# Side-chain swaps in a minibinder against a Bacteroidales Fic family protein

The target is a Fic family protein from Bacteroidales, or possibly one domain of it.

Target sequence: MKLILAIGVVEMSVKEMLTALELKERKSFISLYLNPAINEGYVSMLYSDSPRHPHQKYLLTIKGLAVYNEFKEMEK

Starting minibinder sequence: SEEERILAEMESLLNEIIAAGMFKKSARAARFFYGGAKVYARMLAKETSRSGRKIIKSAIRQAGEQGKQAFKDFKVAKALGKPN

The predicted pose of the binder on its target:
Amino acid sequence: MKLILAIGVVEMSVKEMLTALELKERKSFISLYLNPAINEGYVSMLYSDSPRHPHQKYLLTIKGLAVYNEFKEMEK
Amino acid sequence: SEEERILAEMESLLNEIIAAGMFKKSARAARFFYGGAKVYARMLAKETSRSGRKIIKSAIRQAGEQGKQAFKDFKVAKALGKPN
Repeated sequence: MKLILAIGVVEMSVKEMLTALELKERKSFISLYLNPAINEGYVSMLYSDSPRHPHQKYLLTIKGLAVYNEFKEMEK
Repeated sequence: SEEERILAEMESLLNEIIAAGMFKKSARAARFFYGGAKVYARMLAKETSRSGRKIIKSAIRQAGEQGKQAFKDFKVAKALGKPN
């Protein structure tokens, strides 16, 4: 939920996502928020053909953008 | 197309930032939104679903609007004579 709003229409690293969400624990963030969001189809990797890319970034999928748009409308 | 126009506008704004040698936080924000818009433009080129294309086009428009706003905020602050 908050992860989708934090990313929006920008590509983010894990560090950038942690900062936006005011979280400090990288491992639990990945297991509790990031991986589920990827598995459920809301978030994807920028470098999908290189999962271990040293500067990997993440962005919303079409599904994630649809949810993001709904929340943006409520904010207005 | 609208998407091509948006990308061209964002590229033009980024070129202006680069030419000015700007390293300010708002210039960095505009660069981030341009990066996002470029990735979604590549996704749009591959997307065949009408509903998917509409959603991606919306993301490109939002990135363009947010990038332009970040650049405007910088120009307004500079016009008001605020020091670097």

All structures and outcomes described here are computational predictions, and none has been confirmed by experiment.

## Design 1: Gln62Glu

Gln62, in the binder's third helix, rests against target Val9 and hydrogen-bonds to target Asn69. Gln62Glu turns its amide into a carboxylate.

For predicted binding, the swap is a non-event, and the starting design remains the parent sequence. Glu62 stays against Val9 but trades the Asn69 bond for a hydrogen bond to target Tyr68 and a salt bridge with target Lys72. The two polar arrangements appear to be worth about the same.

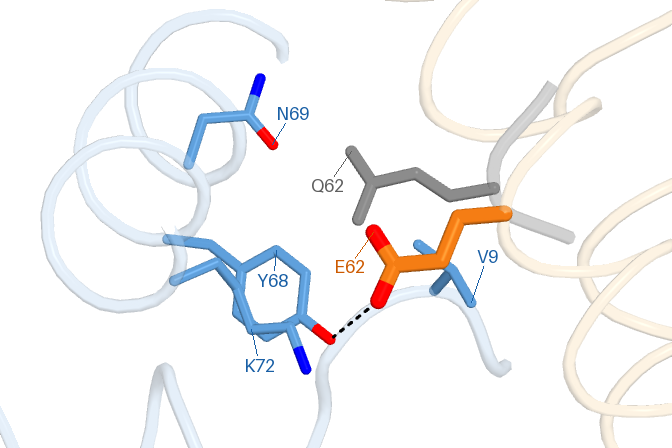
Gln62Glu with target Val9, Tyr68, Asn69 and Lys72, showing the old side chain in gray, the new one in orange and target residues in blue. Here and below, any dashes link polar atoms that lie close in one sampled model; the description keeps to bonds found in a majority of the models.

## Design 2: Phe32Arg

Phe32, in the binder's second helix, only grazes target Val10 and Glu16. Phe32Arg replaces its ring with a long, positively charged side chain.

After the swap, predicted affinity is higher, and this design becomes the parent sequence. Arg32 lies against both target residues and forms a salt bridge with Glu16, while binder Gln62 gains a hydrogen bond to target Lys72. The benefit may come from pairing charges, from removing a poorly engaged ring, or from both.

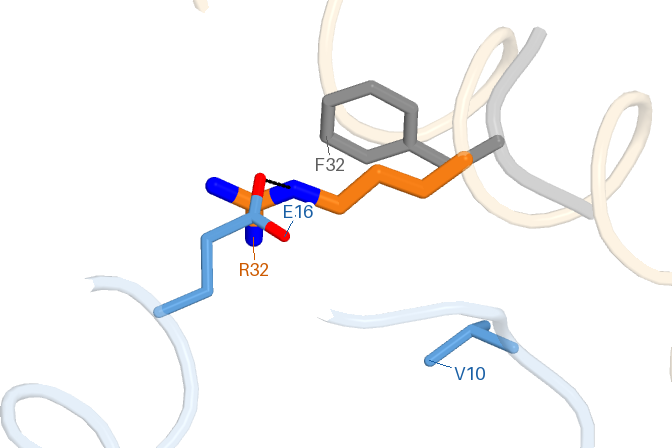
Phe32Arg beside target Val10 and Glu16.

## Design 3: Ser58Ile

Ser58Ile puts a branched hydrocarbon in the binder's third helix, where serine makes marginal contact with target Asn69.

With this swap, binding is expected to be compromised, so serine stays. Ile58 engages Asn69 no more closely, and binder Gln62 loses its hydrogen bond to target Lys72. The added hydrophobic bulk apparently finds nothing to bury itself against.

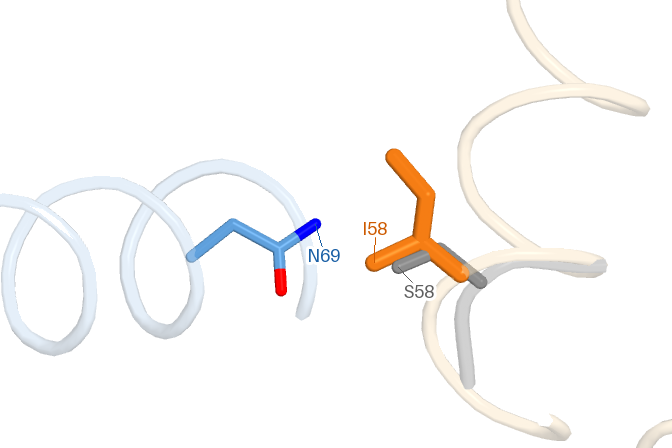
Ser58Ile beside target Asn69.

## Design 4: Ile56Phe

Ile56, in the binder's third helix, sits against Ile62 on a target helix. Ile56Phe keeps the position hydrophobic but makes it larger and aromatic.

The prediction reads as a loss for binding, and the swap is dropped. Phe56 reaches target Leu65 as well as Ile62, but the binder shifts on the target and its Glu47 loses contact with Ile62. The ring probably cannot fit without displacing its surroundings.

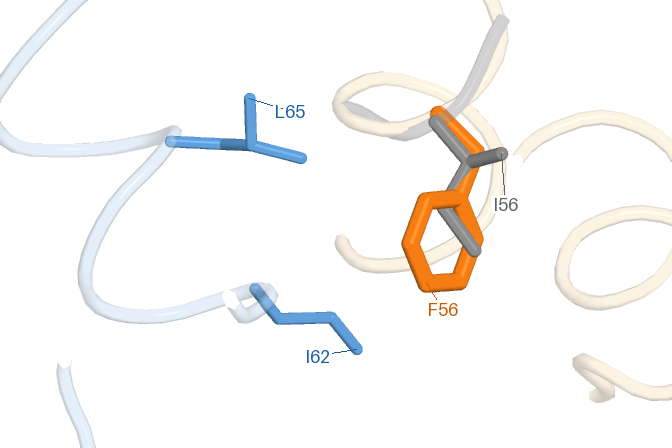
Ile56Phe with target Ile62 and Leu65.

## Design 5: Ser58Val

Ser58Val places a small branched hydrocarbon where the binder's serine brushes target Asn69.

After the swap, computed affinity is lower, and the parent sequence stands. As with isoleucine, contact with Asn69 remains slight and the bond from binder Gln62 to target Lys72 disappears. Both replacements remove a hydroxyl and branch at the beta carbon, which helices accommodate poorly, so either feature could contribute.

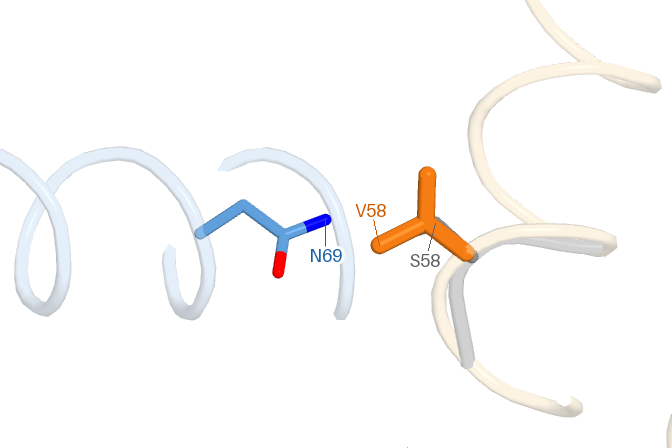
Ser58Val next to target Asn69.

## Design 6: Arg32Ala

Arg32Ala cuts back to a methyl group the binder side chain that lies against target Val10 and pairs with target Glu16.

Binding would probably be about the same, by this prediction, and the parent sequence keeps arginine. Ala32 only skims target Val10 and Glu11, and the salt bridge is gone. In this background the charge pair seems dispensable, which suggests that Phe32Arg helps at least partly by removing phenylalanine.

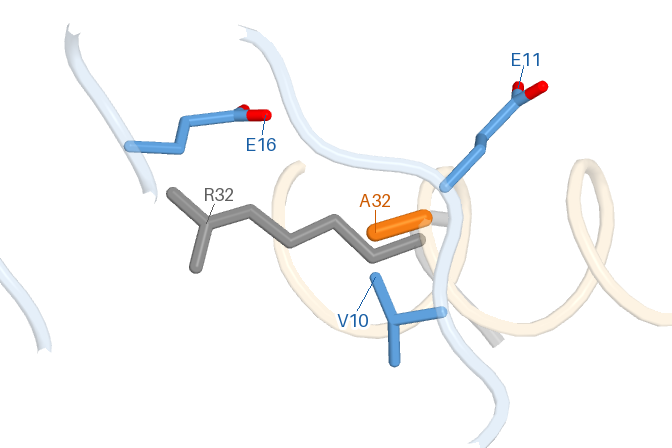
Arg32Ala with target Val10, Glu11 and Glu16.

## Design 7: Glu47Met

Glu47, in a binder loop, leans on target Ile62. Glu47Met substitutes an uncharged, hydrophobic side chain of similar length.

The swap amounts to a large loss for predicted binding and is discarded. The binder can no longer be placed reliably on the target. Methionine would seem a natural partner for isoleucine, so the original contact does not explain the result. Glutamate may instead help to hold the binder's loop in shape.

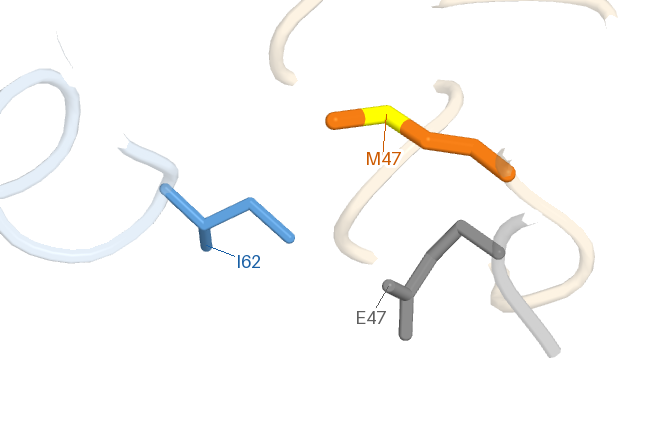
Glu47Met, laid onto the pose of the parent sequence, with target Ile62.

## Design 8: Ile56Leu

Ile56Leu moves a methyl branch one carbon outward in a binder side chain that contacts target Ile62.

After the swap, modelled affinity is much higher, and this design becomes the parent sequence, carrying Arg32 and Leu56. Leu56 still contacts Ile62, so no new partner accounts for the gain. Leucine may fit that surface better, and it generally favors a helix more than isoleucine does. The bond from binder Gln62 to target Lys72 is lost here too, making it a doubtful explanation for the Ser58 results.

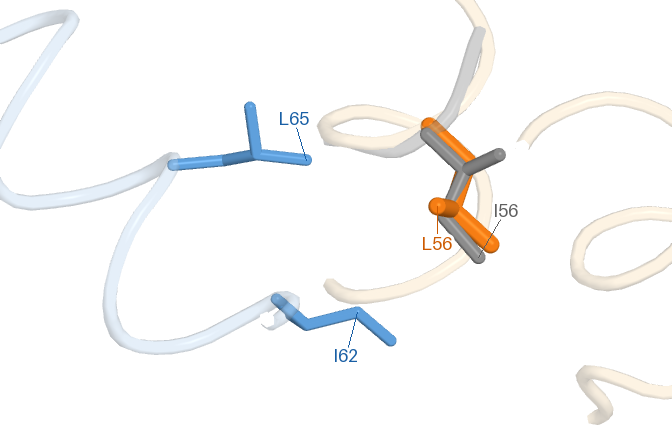
Ile56Leu with target Ile62 and Leu65.

## Design 9: Val39Thr

Val39, in the binder's second helix, nestles against target Leu46 in a loop and target Leu59 in a strand. Val39Thr exchanges one methyl for a hydroxyl.

With this swap, binding is expected to suffer severely, so valine is retained. Thr39 keeps both leucine contacts and adds a hydrogen bond to target Glu11. That bond probably fails to repay the cost of taking a hydroxyl out of water and setting it beside hydrocarbon.

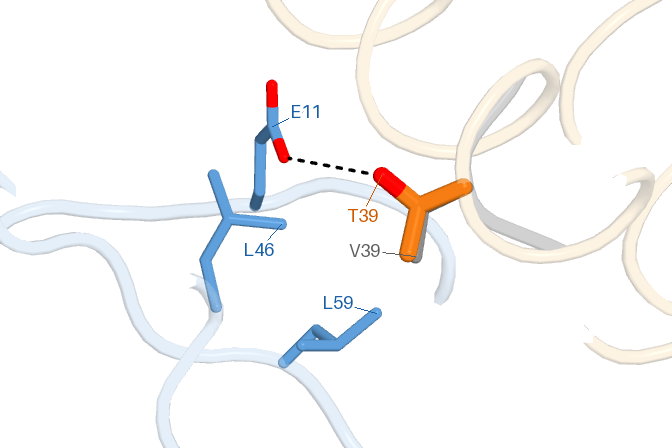
Val39Thr among target Glu11, Leu46 and Leu59.

## Design 10: Gly52Asn

Gly52, in the binder's third helix, hardly reaches target Ile62. Gly52Asn gives it a short polar side chain.

For computed binding, the swap is essentially neutral, and it is not carried forward. Asn52 and binder Met43 now meet Ile62, while binder Glu47 loses its contact there. A backbone hydrogen bond also forms between binder Arg32 and target Glu11. These changes may offset one another, or simply count for little.

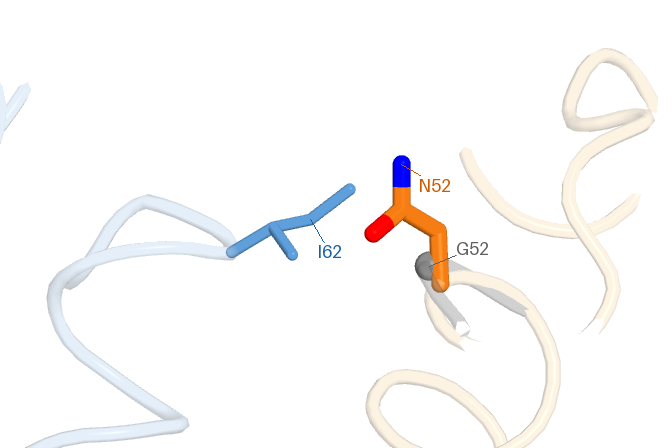
Gly52Asn beside target Ile62.

## Design 11: Tyr40His

Tyr40, in the binder's second helix, fits against target Val9, Leu59 and Leu65 and hydrogen-bonds to the backbone of target Leu60. Tyr40His offers a smaller, more polar ring.

After the swap, predicted affinity is far lower, and tyrosine stays. No dependable arrangement of the complex emerges. Histidine is probably unable to cover the hydrophobic patch and reach the backbone at once, as tyrosine does with its ring and hydroxyl.

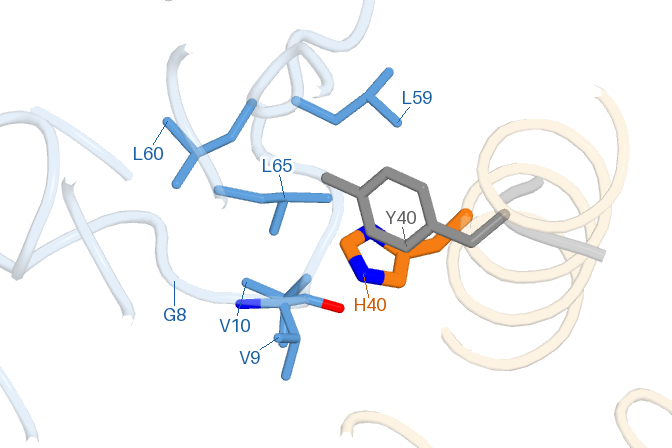
Tyr40His, laid onto the pose of the parent sequence, with target residues including Val9, Leu59, Leu60 and Leu65.

## Design 12: Arg32Ala in the Leu56 background

Arg32Ala is now applied to the parent sequence containing Leu56. Here the binder's arginine contacts target Val10 and Glu16, though without a salt bridge.

This time the prediction is a large loss for binding, and arginine is kept. Ala32 touches Val10 but not Glu16, while binder Gln62 regains its bond to target Lys72. The contrast with design 6 shows that a swap's effect depends on its background. Leu56 may seat the binder so that arginine's reach matters more, although the contacts do not reveal how.

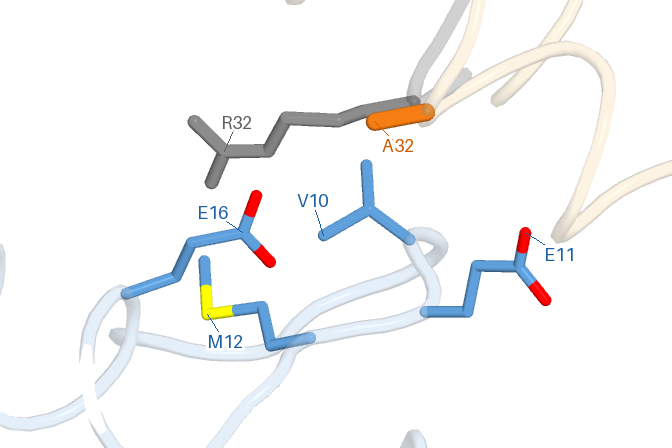
Arg32Ala with target Val10, Glu11, Met12 and Glu16.

## Design 13: Arg32Leu

Arg32Leu puts a medium-sized hydrocarbon in place of the binder arginine that spans target Val10 and Glu16.

Binding would probably be badly compromised, according to the prediction, so the parent sequence is unchanged. Leu32 keeps only the Val10 contact. Hydrophobic contact with that target loop appears insufficient without a side chain that also suits the acidic Glu16.

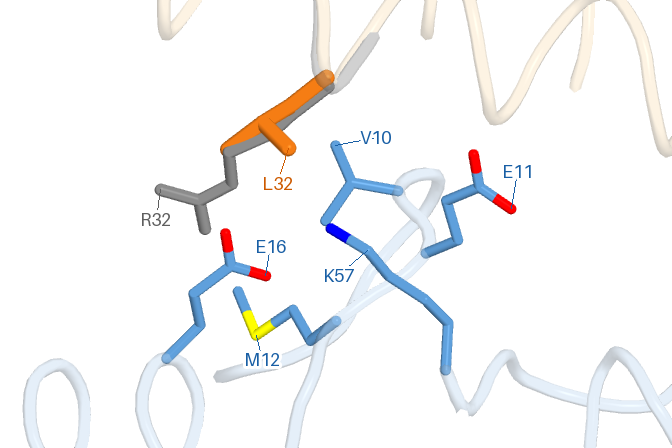
Arg32Leu with target Val10, Glu11, Met12, Glu16 and Lys57.

## Design 14: Arg32Tyr

Arg32Tyr replaces the same binder arginine, lying against target Val10 and Glu16, with a ring tipped by a hydroxyl.

After the swap, computed affinity is much lower, and arginine again remains. Tyr32 contacts both residues and hydrogen-bonds to Glu16, but binder Gln62 loses contact with target Val9. Reaching Glu16 is apparently not enough, and arginine's charge or flexibility may be what this background needs.

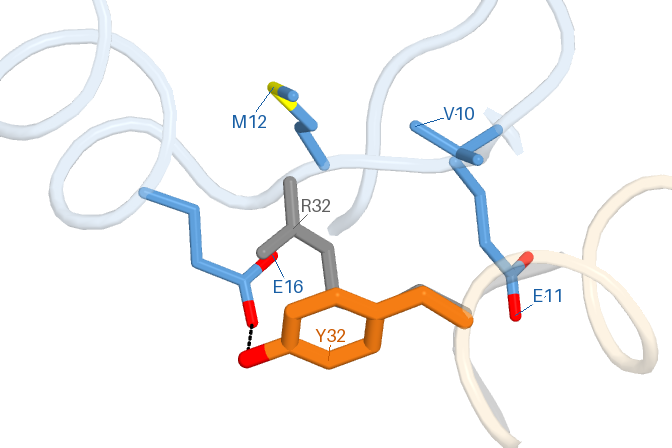
Arg32Tyr with target Val10, Glu11, Met12 and Glu16.

## Design 15: Leu56Asn

Leu56Asn exchanges the binder leucine that rests on target Ile62 for an amide of roughly similar shape.

The swap registers as a heavy loss for predicted binding and is set aside. The binder's position on the target becomes uncertain, leaving no new contacts to interpret. Together with the isoleucine and phenylalanine variants, this suggests that the site needs both hydrophobic character and a particular shape.

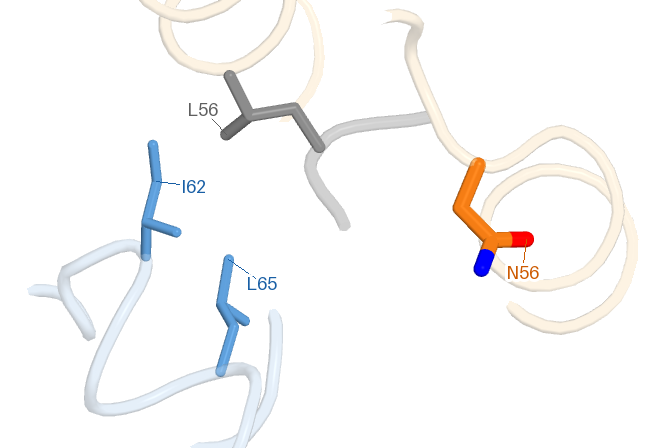
Leu56Asn, laid onto the pose of the parent sequence, with target Ile62 and Leu65.

## Design 16: Arg42Ile

Arg42, in the binder's second helix, makes glancing contact with target Leu46. Arg42Ile makes it shorter and nonpolar.

With this swap, binding is expected to weaken, so Arg42 stays. Ile42 has no consistent contact with the target. So little contact is lost that the cause may lie within the binder, where arginine is generally better suited to an exposed helical position.

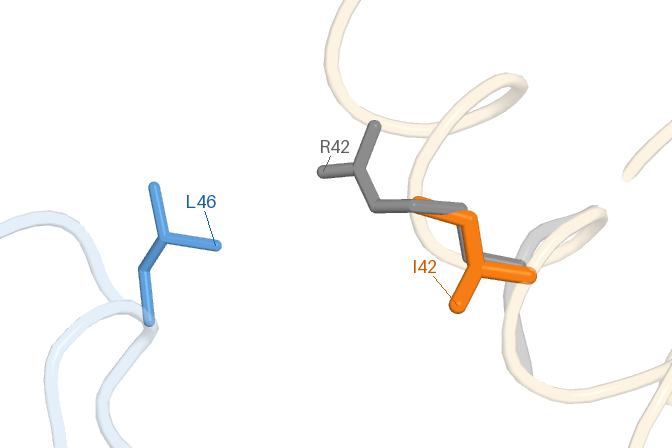
Arg42Ile near target Leu46.

## Design 17: Gln62Met

Gln62Met replaces the binder glutamine that touches target Val9 and hydrogen-bonds to target Asn69 with a nonpolar chain of similar reach.

After the swap, modelled affinity is far lower, and glutamine is retained. Met62 contacts target Val9 and Tyr68 but makes no hydrogen bond. Since glutamate finds other polar partners and is tolerated in the starting sequence, a polar tip is probably what matters here.

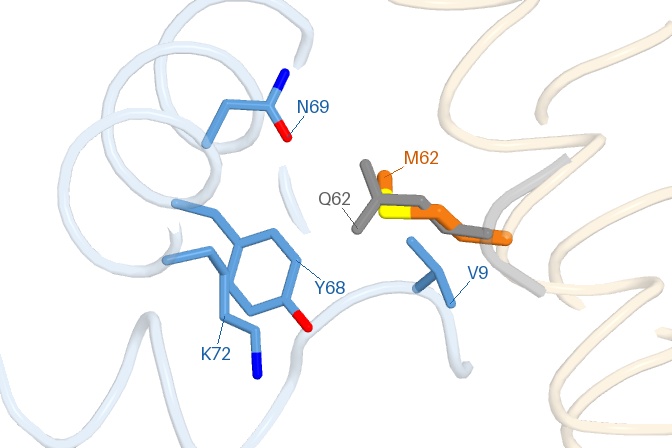
Gln62Met with target Val9, Tyr68, Asn69 and Lys72.

## Design 18: Val39Asn

Val39Asn introduces an amide where the binder's valine meets target Leu46 and Leu59.

The predicted result is a large loss for binding, and the parent sequence stands. Asn39 hydrogen-bonds to target Glu11 but gives up both leucine contacts. Threonine bonds to the same residue and also fares poorly, which points to a need for nonpolar surface at this position.

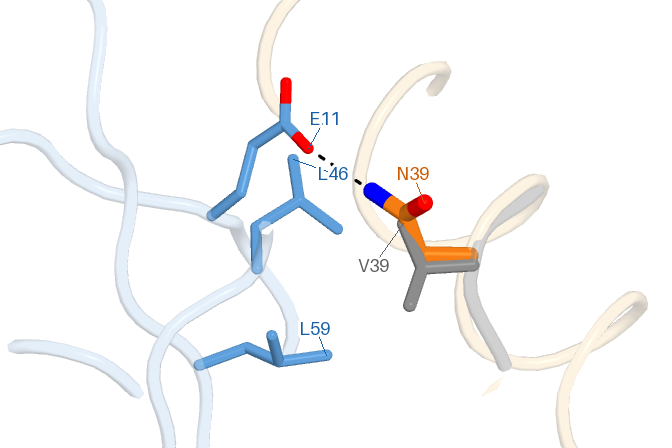
Val39Asn among target Glu11, Leu46 and Leu59.

## Design 19: Phe33Ala

Phe33, in the binder's second helix, lies across the target's loop residues Val9 and Val10. Phe33Ala removes its ring.

With this swap, binding is expected to improve, and the design becomes the parent sequence. Ala33 only brushes Val10, but binder Arg32 gains a backbone-to-backbone hydrogen bond with target Glu11, and binder Met43 meets target Ile62. Removing the ring may let the helix settle against the target. Both contacts also appear in design 10 without a net gain, so they may be only part of the explanation.

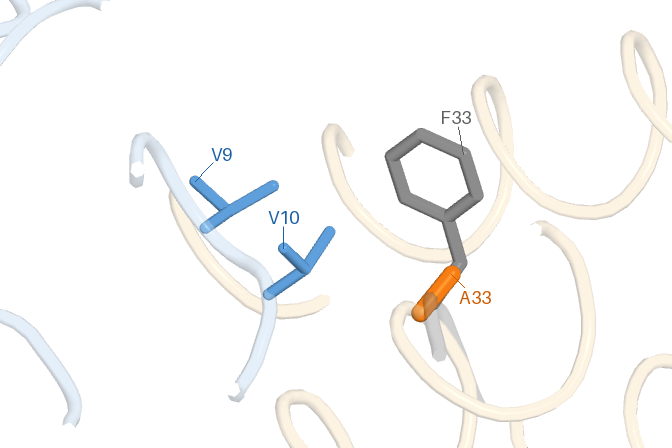
Phe33Ala beside target Val9 and Val10.

## Phe32Arg/Phe33Ala/Ile56Leu

The best design of the series carries Phe32Arg/Phe33Ala/Ile56Leu, and its predicted binding is far better than that of the starting sequence. Its interface is modelled with confidence and includes the salt bridge between binder Arg32 and target Glu16.

Final sequence: SEEERILAEMESLLNEIIAAGMFKKSARAARRAYGGAKVYARMLAKETSRSGRKILKSAIRQAGEQGKQAFKDFKVAKALGKPN

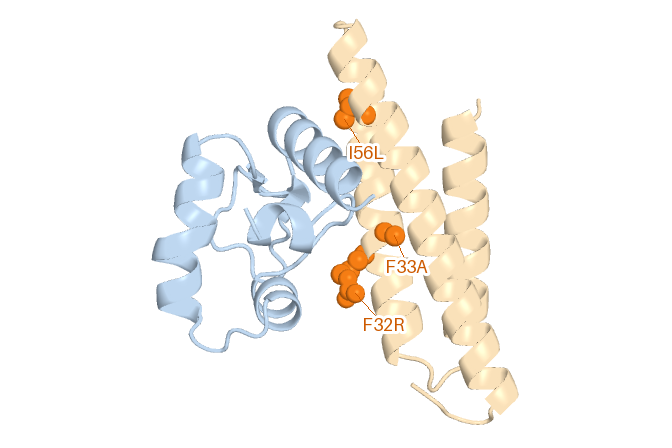
The whole final complex, with the target in pale blue, the binder in pale orange and the Phe32Arg/Phe33Ala/Ile56Leu side chains as orange spheres.

## What this target wants from a binder

The predictions favor two binder helices covering the hydrophobic surface formed by target Val9, Leu59, Ile62 and Leu65. On the binder, this calls for tyrosine at 40 to combine packing with a bond to the target backbone, nonpolar valine at 39, and leucine at 56. Binder Met43, Ile55, Ala59 and Ala63 complete the contact surface, though no swap tests them.

Around this core, they favor arginine at binder position 32, facing target Glu16, particularly once Leu56 is present. They also favor a small residue at 33, a hydrogen-bonding side chain at 62, and keeping Arg42, Glu47 and Ser58.

They disfavor polar groups at binder positions 39 and 56, histidine at 40, phenylalanine at 56, and hydrophobic replacements at 42, 47, 58 and 62. An added contact is a poor guide by itself: several designs gain a hydrogen bond yet lose predicted affinity, while the one large predicted gain comes from reshaping a side chain against the same partner.